# Fitting an antibody Fv to a PASTA domain-containing protein

The starting antibody covered a surface built from a helix, a short helical turn and the adjoining loops of a PASTA domain-containing protein from Pseudonocardiaceae. Exposed hydrophobic side chains lay beside charged ones there. All structures and binding effects described here are computational predictions, with no laboratory measurements behind them.

Target sequence: MEQPDMVEVPNLVGLTVPIARGLGHDAGLVVTGPDLDGPALGALTWPGTWVVTAQNPPGGRRLRRADVVRIEFEKFREHGGA

Starting Fv: VH: EVQLLESGGGLVQPGGSLRLSCAASGFTFSSYLMNWVRQAPGKGLEWVSSIEASGGSTYYADSLKGRFTISRDNSKNTLYLQMNSLRAEDTAVYYCARPEDIGLDIWGQGTLVTVSS VL: QSVLTQPPSASGTPGQRVTISCTGTSSDVRLLDGLSWYQQLPGTAPKLLIYGAIFRPSGVPNRFSGSKSGTSASLAISGLRSEDFADYYCGTPDVKKERLVFGGGTRLEIK

The predicted pose of the binder on its target:
């Protein structure tokens, strides 16, 4: 068995928070917000569009299963900023 | 255990009013947008209304024509639906539901509203 | 003019695989990003099976899977069991129009 508990961190930046959480969970990781005591990420849903702006560790890093990837995000504005 | 429990359904005459409640427990209610979804007998699911976590913004299906008002009391972990000017087509089971990410992951058991003479 | 279109019925035999489609409008491909699938057994509330078109919540058996391509999403059920006889709905937020929408539902009959 080669590294049975190691998983690759997915590239989450640019995705919506729900999609990023789904990808992280499918990879066997725990995705959390910038403040560990902050609101539940699962509550960040429509009508808002929340986009991941940063992640730690970066995509491509290898972690143990159930390790944490911390994301930063902001509310996306649909209209181009005129 | 995360739970939602609807109440306040019953038989009401056309033109009447009814207030539904949804009691939430087992999660931080004030962090979640909440939804009402209804289902007429033998029919599909129909979204009714949603309210943001703070209560600041509300959204309604066009079919309601301003007859329903969603509200919440975060201090009581309770979601409400005030239904006025009820019509026969409002007869349905009314569910409250919580989103997780995008999907509605927790539903109550529903409360039946029957609008009939 | 439904935003999400499902076939009204589907059928399959125990042990086999069935798919149920949910087709959105071609003008807003983002509808699939938020798409969820729900199972409703007779006399019960809906239960979330799939969210984000492809992700399975904890506790949902892996014989349920979701996929998307173009303006269409599919729910697949492998190893069909008698308890899978139910109604299935797709649903998604329509962010531009500030509403949730559901498909009309598909009645799955096991034969």
């Amino acid at each position: 068995m080669e590294q049975p508990d190691m998983v690759e961190v997915p590239n989450l930046v640019g995705l919506t928070v729900p999609i990023a959480r789904g990808l992280g969970h499918d990879a066997g990781l725990v995705v959390t917000g910038p403040d560990l005591d902050g609101p539940a990420l699962g509550a960040l849903t429509w009508p808002g569009t929340w986009v991941v702006t940063a992640q730690n560790p970066p995509g491509g890093r290898r972690l143990r299963r159930a390790d944490v990837v911390r994301i930063e995000f902001e509310k996306f504005r649909e209209h181009g900023g005129a | 255990e995360v739970q939602l429990l609807e109440s306040g359904g019953g038989l009401v005459q056309p033109g009447g009013s009814l207030r539904l409640s949804c009691a939430a427990s087992g999660f931080t209610f004030s962090s979640y947008l909440m939804n009402w979804v209804r289902q007429a007998p033998g029919k599909g699911l129909e979204w009714v209304s949603s309210i943001e976590a703070s209560g600041g913004s509300t959204y309604y299906a066009d079919s309601l024509k301003g007859r329903f008002t969603i509200s919440r009391d975060n201090s009581k972990n309770t979601l409400y639906l005030q239904m006025n000017s009820l019509r026969a087509e409002d007869t349905a089971v009314y569910y409250c539901a919580r989103p997780e990410d995008i999907g509605l992951d927790i539903w109550g058991q529903g409360t039946l509203v029957t609008v009939s003479s | 003019q439904s935003v999400l279109t499902q076939p009204p019925s589907a059928s399959g035999t125990p042990g086999q695989r069935v798919t149920i489609s949910c087709t959105g409008t071609s003008s807003d491909v983002r509808l699939l990003d938020g798409l969820s699938w729900y199972q409703q057994l007779p006399g019960t509330a809906p239960k979330l099976l799939i969210y984000g078109a492809i992700f399975r919540p904890s506790g949902v058996p892996n014989r349920f899977s979701g996929s998307k391509s173009g303006t269409s999403a599919s729910l697949a059920i492998s190893g069909l069991r008698s308890e899978d006889f139910a109604d299935y709905y797709c649903g998604t937020p329509d962010v531009k129009k500030e509403r949730l929408v559901f498909g009309g539902g598909t009645r799955l009959e096991i034969k």

Heavy- and light-chain residues carry the prefixes H: and L:, and target residues have none. Numbering is sequential along each chain.

## The heavy-chain loops and the target helix

The first variant, H:N35V in CDR-H1, was predicted to be harmless but no real help, so the starting Fv remained the best design so far. The asparagine had only grazed W46, and valine found no lasting partner. Nearby, H:S31 and H:Y32 engaged A40 while other contacts faded, apparently an even trade.

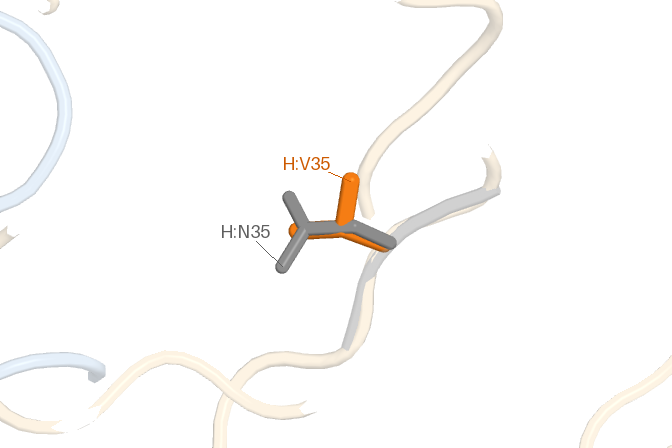
H:N35V, with the old binder overlaid on the new pose and no target residue near enough to draw; close-ups show old side chains in gray, new ones in orange and target residues in blue. Here and below, any dashes link polar atoms that lie close in one sampled model; the description keeps to bonds found in a majority of the models.

With H:D101N and L:F55N, the modelled interface deteriorated sharply. In CDR-H3, H:D101 had formed a salt bridge with R21 and hydrogen bonds with G42 and T45. In CDR-L2, L:F55 had rested on I19, G22, L23 and D26 of the helix. The discarded variant had no reliable pose, and losing either the charge or the ring could have been responsible.

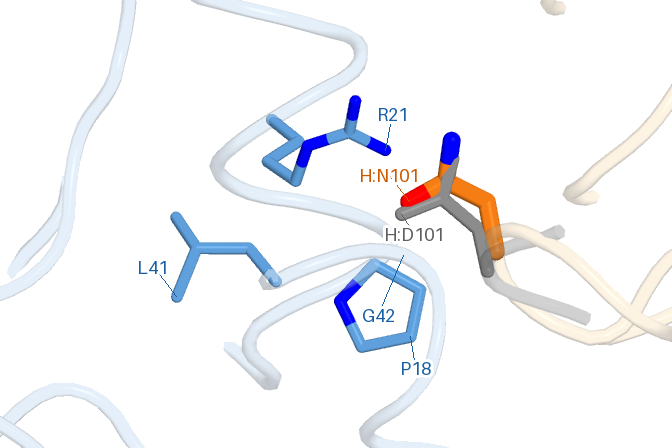
H:D101N overlaid on the earlier pose, with P18, R21, L41 and G42.

H:Y32R with L:F55Y scored far below the start and was dropped. H:Y32 had leaned on A43, a nonpolar contact that offers little to a charged arginine, while tyrosine added a hydroxyl to the ring lying on the helix. With the binding mode uncertain, neither swap could be singled out.

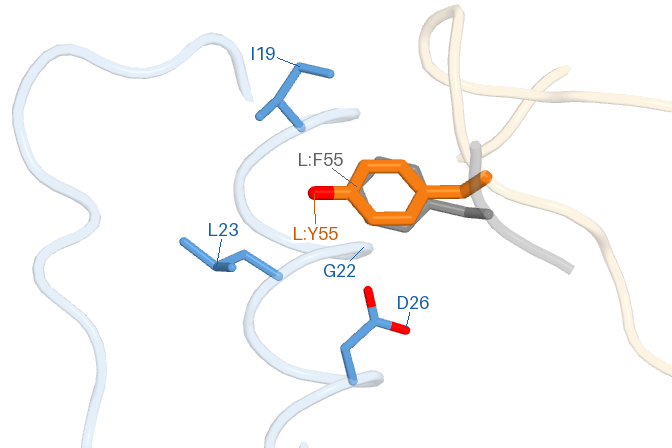
L:F55Y beside I19, G22, L23 and D26.

Combining H:P99K, H:E100Q and L:F55S was expected to hurt badly, and this variant was also set aside. In CDR-H3, H:P99 had touched T45 and H:E100 had paired with R21. No dependable pose emerged, plausibly because the loop became more positive near an arginine while serine left the helix uncovered.

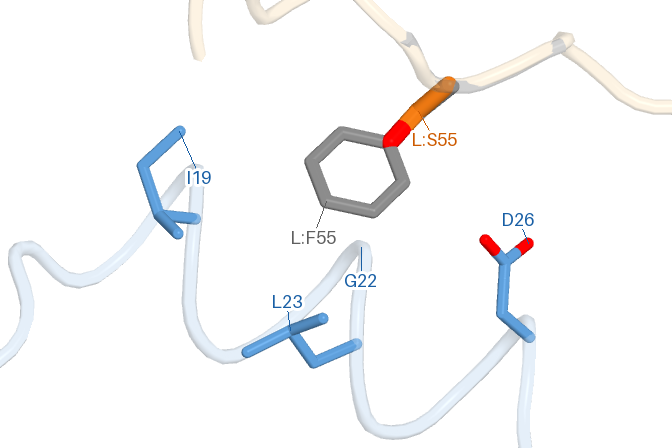
L:F55S superimposed on the earlier pose, near I19, G22, L23 and D26.

The interface improved in the model with H:P99Q, H:E100D and L:R30L, which together became the best design so far. H:Q99 gave up T45 and only brushed W46. The shorter H:D100 kept the salt bridge to R21 and hydrogen-bonded to the G42 backbone. In CDR-L1, leucine exchanged a salt bridge with E78 for packing against T49 and F76. The whole pose shifted too, so the gain belonged to the set.

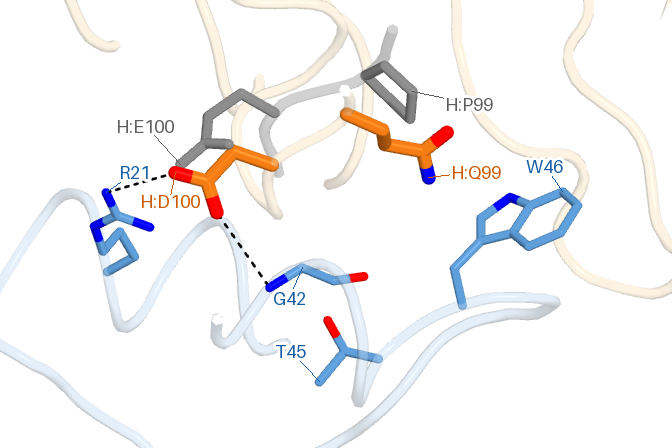
H:E100D and H:P99Q with R21, G42, T45 and W46.

## Around P18 and W46

L:D33Q plus L:G52Q was predicted to destabilize the complex severely and was rejected. L:D33, in CDR-L1, had hydrogen-bonded to T16 and lain against T16 and I19. L:G52, in CDR-L2, had sat just within reach of P18 and I19. Longer side chains may have crowded this end of the helix, though no trustworthy pose showed it.

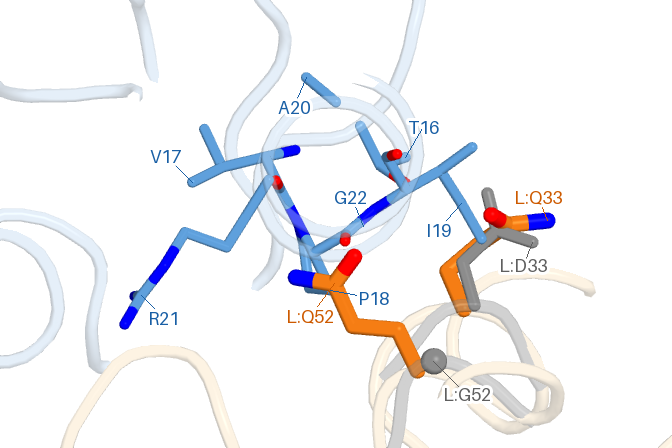
L:D33Q and L:G52Q overlaid on the earlier pose, by T16, P18 and I19.

Pairing H:Y59L with L:G52T scored far below the best design so far, which stayed in place. The CDR-H2 tyrosine had covered W46 and P47, and leucine lacks its flat face. Threonine again added bulk where glycine had none. The variant could not be placed with confidence, leaving both explanations tentative.

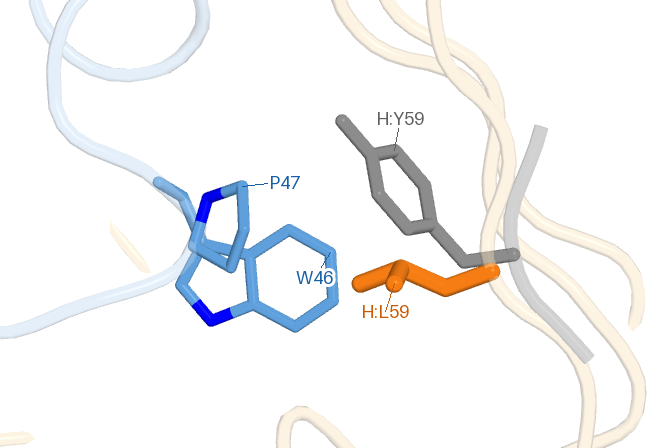
H:Y59L next to W46 and P47.

L:D33N and L:L100M were together predicted to be very harmful and were not kept. Asparagine removed the charge from the partner of T16, and flexible methionine replaced a CDR-L3 leucine that had pressed on W46. The pose became uncertain, and the earlier contacts did not explain so large a loss from such mild swaps.

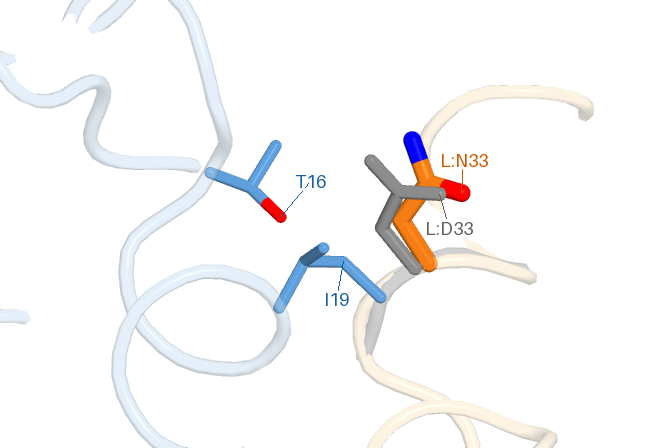
L:D33N with T16 and I19.

L:G34L with L:P93L was expected to help, and both swaps were carried forward. In CDR-L1, leucine packed against P18, which glycine had scarcely reached. In CDR-L3, the other leucine took over proline's contact with W46. L:V95 also met G48 and L:S58 hydrogen-bonded to H25, although H:S50 and H:Y59 lost some packing. Fuller burial of the nonpolar P18 may have contributed.

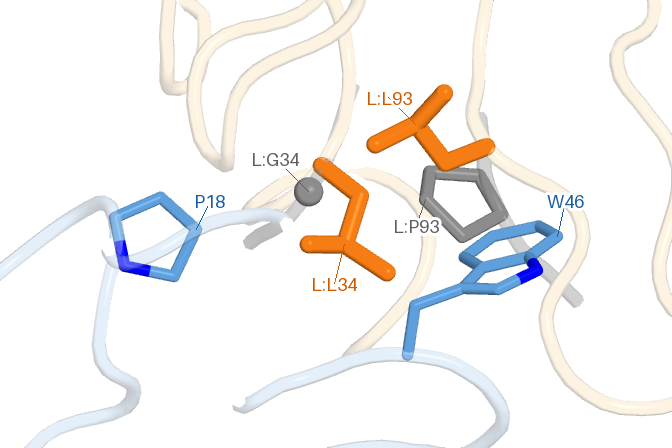
L:P93L and L:G34L with W46 and P18.

The modelled interface deteriorated greatly under H:D101H and L:Y51Q, so neither was retained. H:D101 had been nestled among V17, R21 and L41, salt-bridged to the arginine, and the framework residue L:Y51 had covered G22. No convincing pose remained. Bulky, mostly neutral histidine probably suited that site poorly, but losing the tyrosine ring may also have mattered.

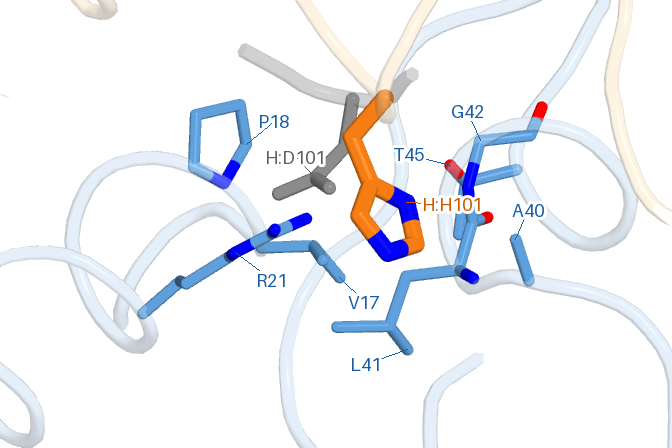
H:D101H placed on the earlier pose, among V17, R21, L41 and G42.

## The D37–A40 stretch and the aromatic contacts

H:S31N alone was predicted to stabilize the complex and gave the new best design so far. This CDR-H1 serine had touched P39 and formed a backbone hydrogen bond with A40. Asparagine preserved both, packed on G38 and hydrogen-bonded to the backbone of D37 and G38. Its longer amide probably reached exposed loop backbone that serine could not, outweighing the loss of the bond between L:S58 and H25.

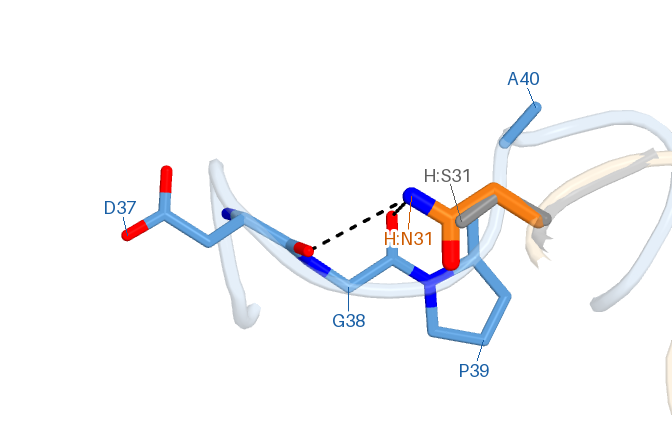
H:S31N alongside D37, G38, P39 and A40.

H:L33M with H:Y59W scored about level with the best design so far and was not adopted. Methionine touched A43 and W46 as leucine had, and tryptophan lay on W46 as tyrosine had. Similar chemistry with unchanged partners evidently added little.

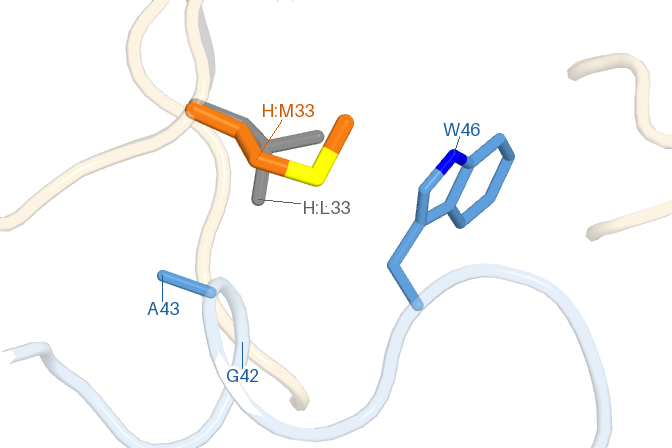
H:L33M near G42, A43 and W46.

L:Y51W and L:L93H were predicted to be helpful as a pair, and both were kept. Tyrosine had packed only on G22, whereas tryptophan spread across P18, R21, G22 and H25 and hydrogen-bonded to the P18 backbone. Histidine stayed against W46 and added a hydrogen bond to the G48 backbone. The backbone of L:R56 also bonded to H25. Each new ring could both pack and donate a hydrogen bond, which may explain the joint gain.

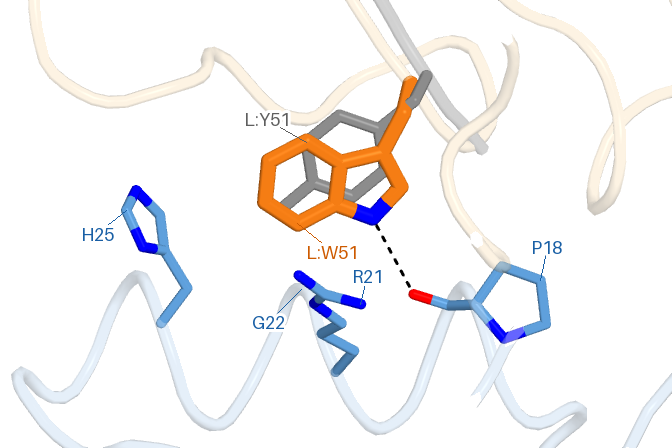
L:Y51W against P18, R21, G22 and H25.

## CDR-L2 and the R21 site

H:Y59R, L:F55N and L:R56T were expected to hurt greatly, and the variant was abandoned. They removed the rings resting on W46 and on the helix, and altered the residue whose backbone held H25. No pose could be trusted, but the lost aromatic packing seemed a likelier cause than the threonine, since a backbone bond needs no particular side chain.

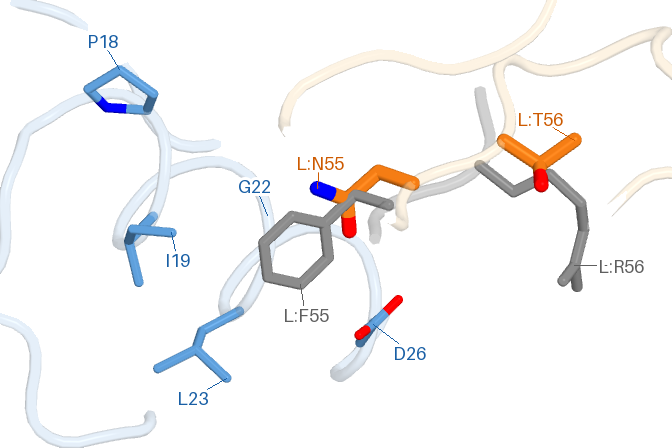
L:F55N and L:R56T with P18, I19, G22, L23 and D26.

H:Y32M, H:D100F and H:D101E scored far below the best design so far and were discarded. Methionine maintained the contact with A40. Phenylalanine lay against R21 but forfeited the salt bridge and the bond to G42. Glutamate kept its salt bridge yet lost V17 and L41, and L:W51 lost its hold on H25 and the P18 backbone. This suggested that both charge and short reach mattered around R21.

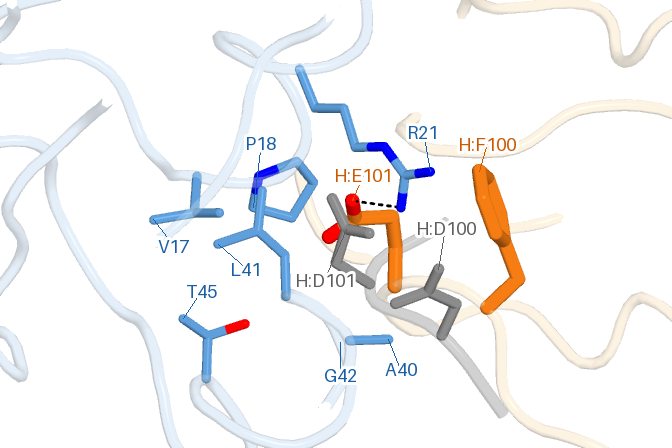
H:D101E and H:D100F with V17, R21, L41 and G42.

## What the predictions favor

The best design overall carried H:S31N, H:P99Q, H:E100D, L:R30L, L:G34L, L:Y51W and L:P93H. It scored far above the start, with a confidently modelled interface.

Final Fv: VH: EVQLLESGGGLVQPGGSLRLSCAASGFTFSNYLMNWVRQAPGKGLEWVSSIEASGGSTYYADSLKGRFTISRDNSKNTLYLQMNSLRAEDTAVYYCARQDDIGLDIWGQGTLVTVSS VL: QSVLTQPPSASGTPGQRVTISCTGTSSDVLLLDLLSWYQQLPGTAPKLLIWGAIFRPSGVPNRFSGSKSGTSASLAISGLRSEDFADYYCGTHDVKKERLVFGGGTRLEIK

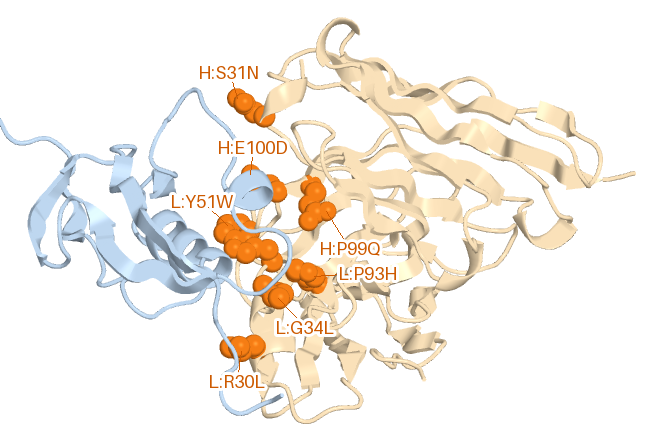
The final complex, with the target in pale blue, the binder in pale orange and side chains that differ from the start as orange spheres.

The predictions favored short acids at H:100 and H:101 around R21, and broad nonpolar cover for the helix from L:L34, L:W51 and L:F55. W46 was best surrounded by aromatic or hydrophobic side chains at H:33, H:59, L:93 and L:100. At the edges, the models favored hydrogen bonds from H:N31 to the D37–G38 backbone, from L:H93 to G48 and from L:D33 to T16, with L:L30 against F76.

They argued against neutralizing or lengthening H:D101, replacing L:F55 or L:D33, enlarging L:G52 and removing the ring at H:59. Each of those swaps came with others, so these cautions are inferences from recurring patterns.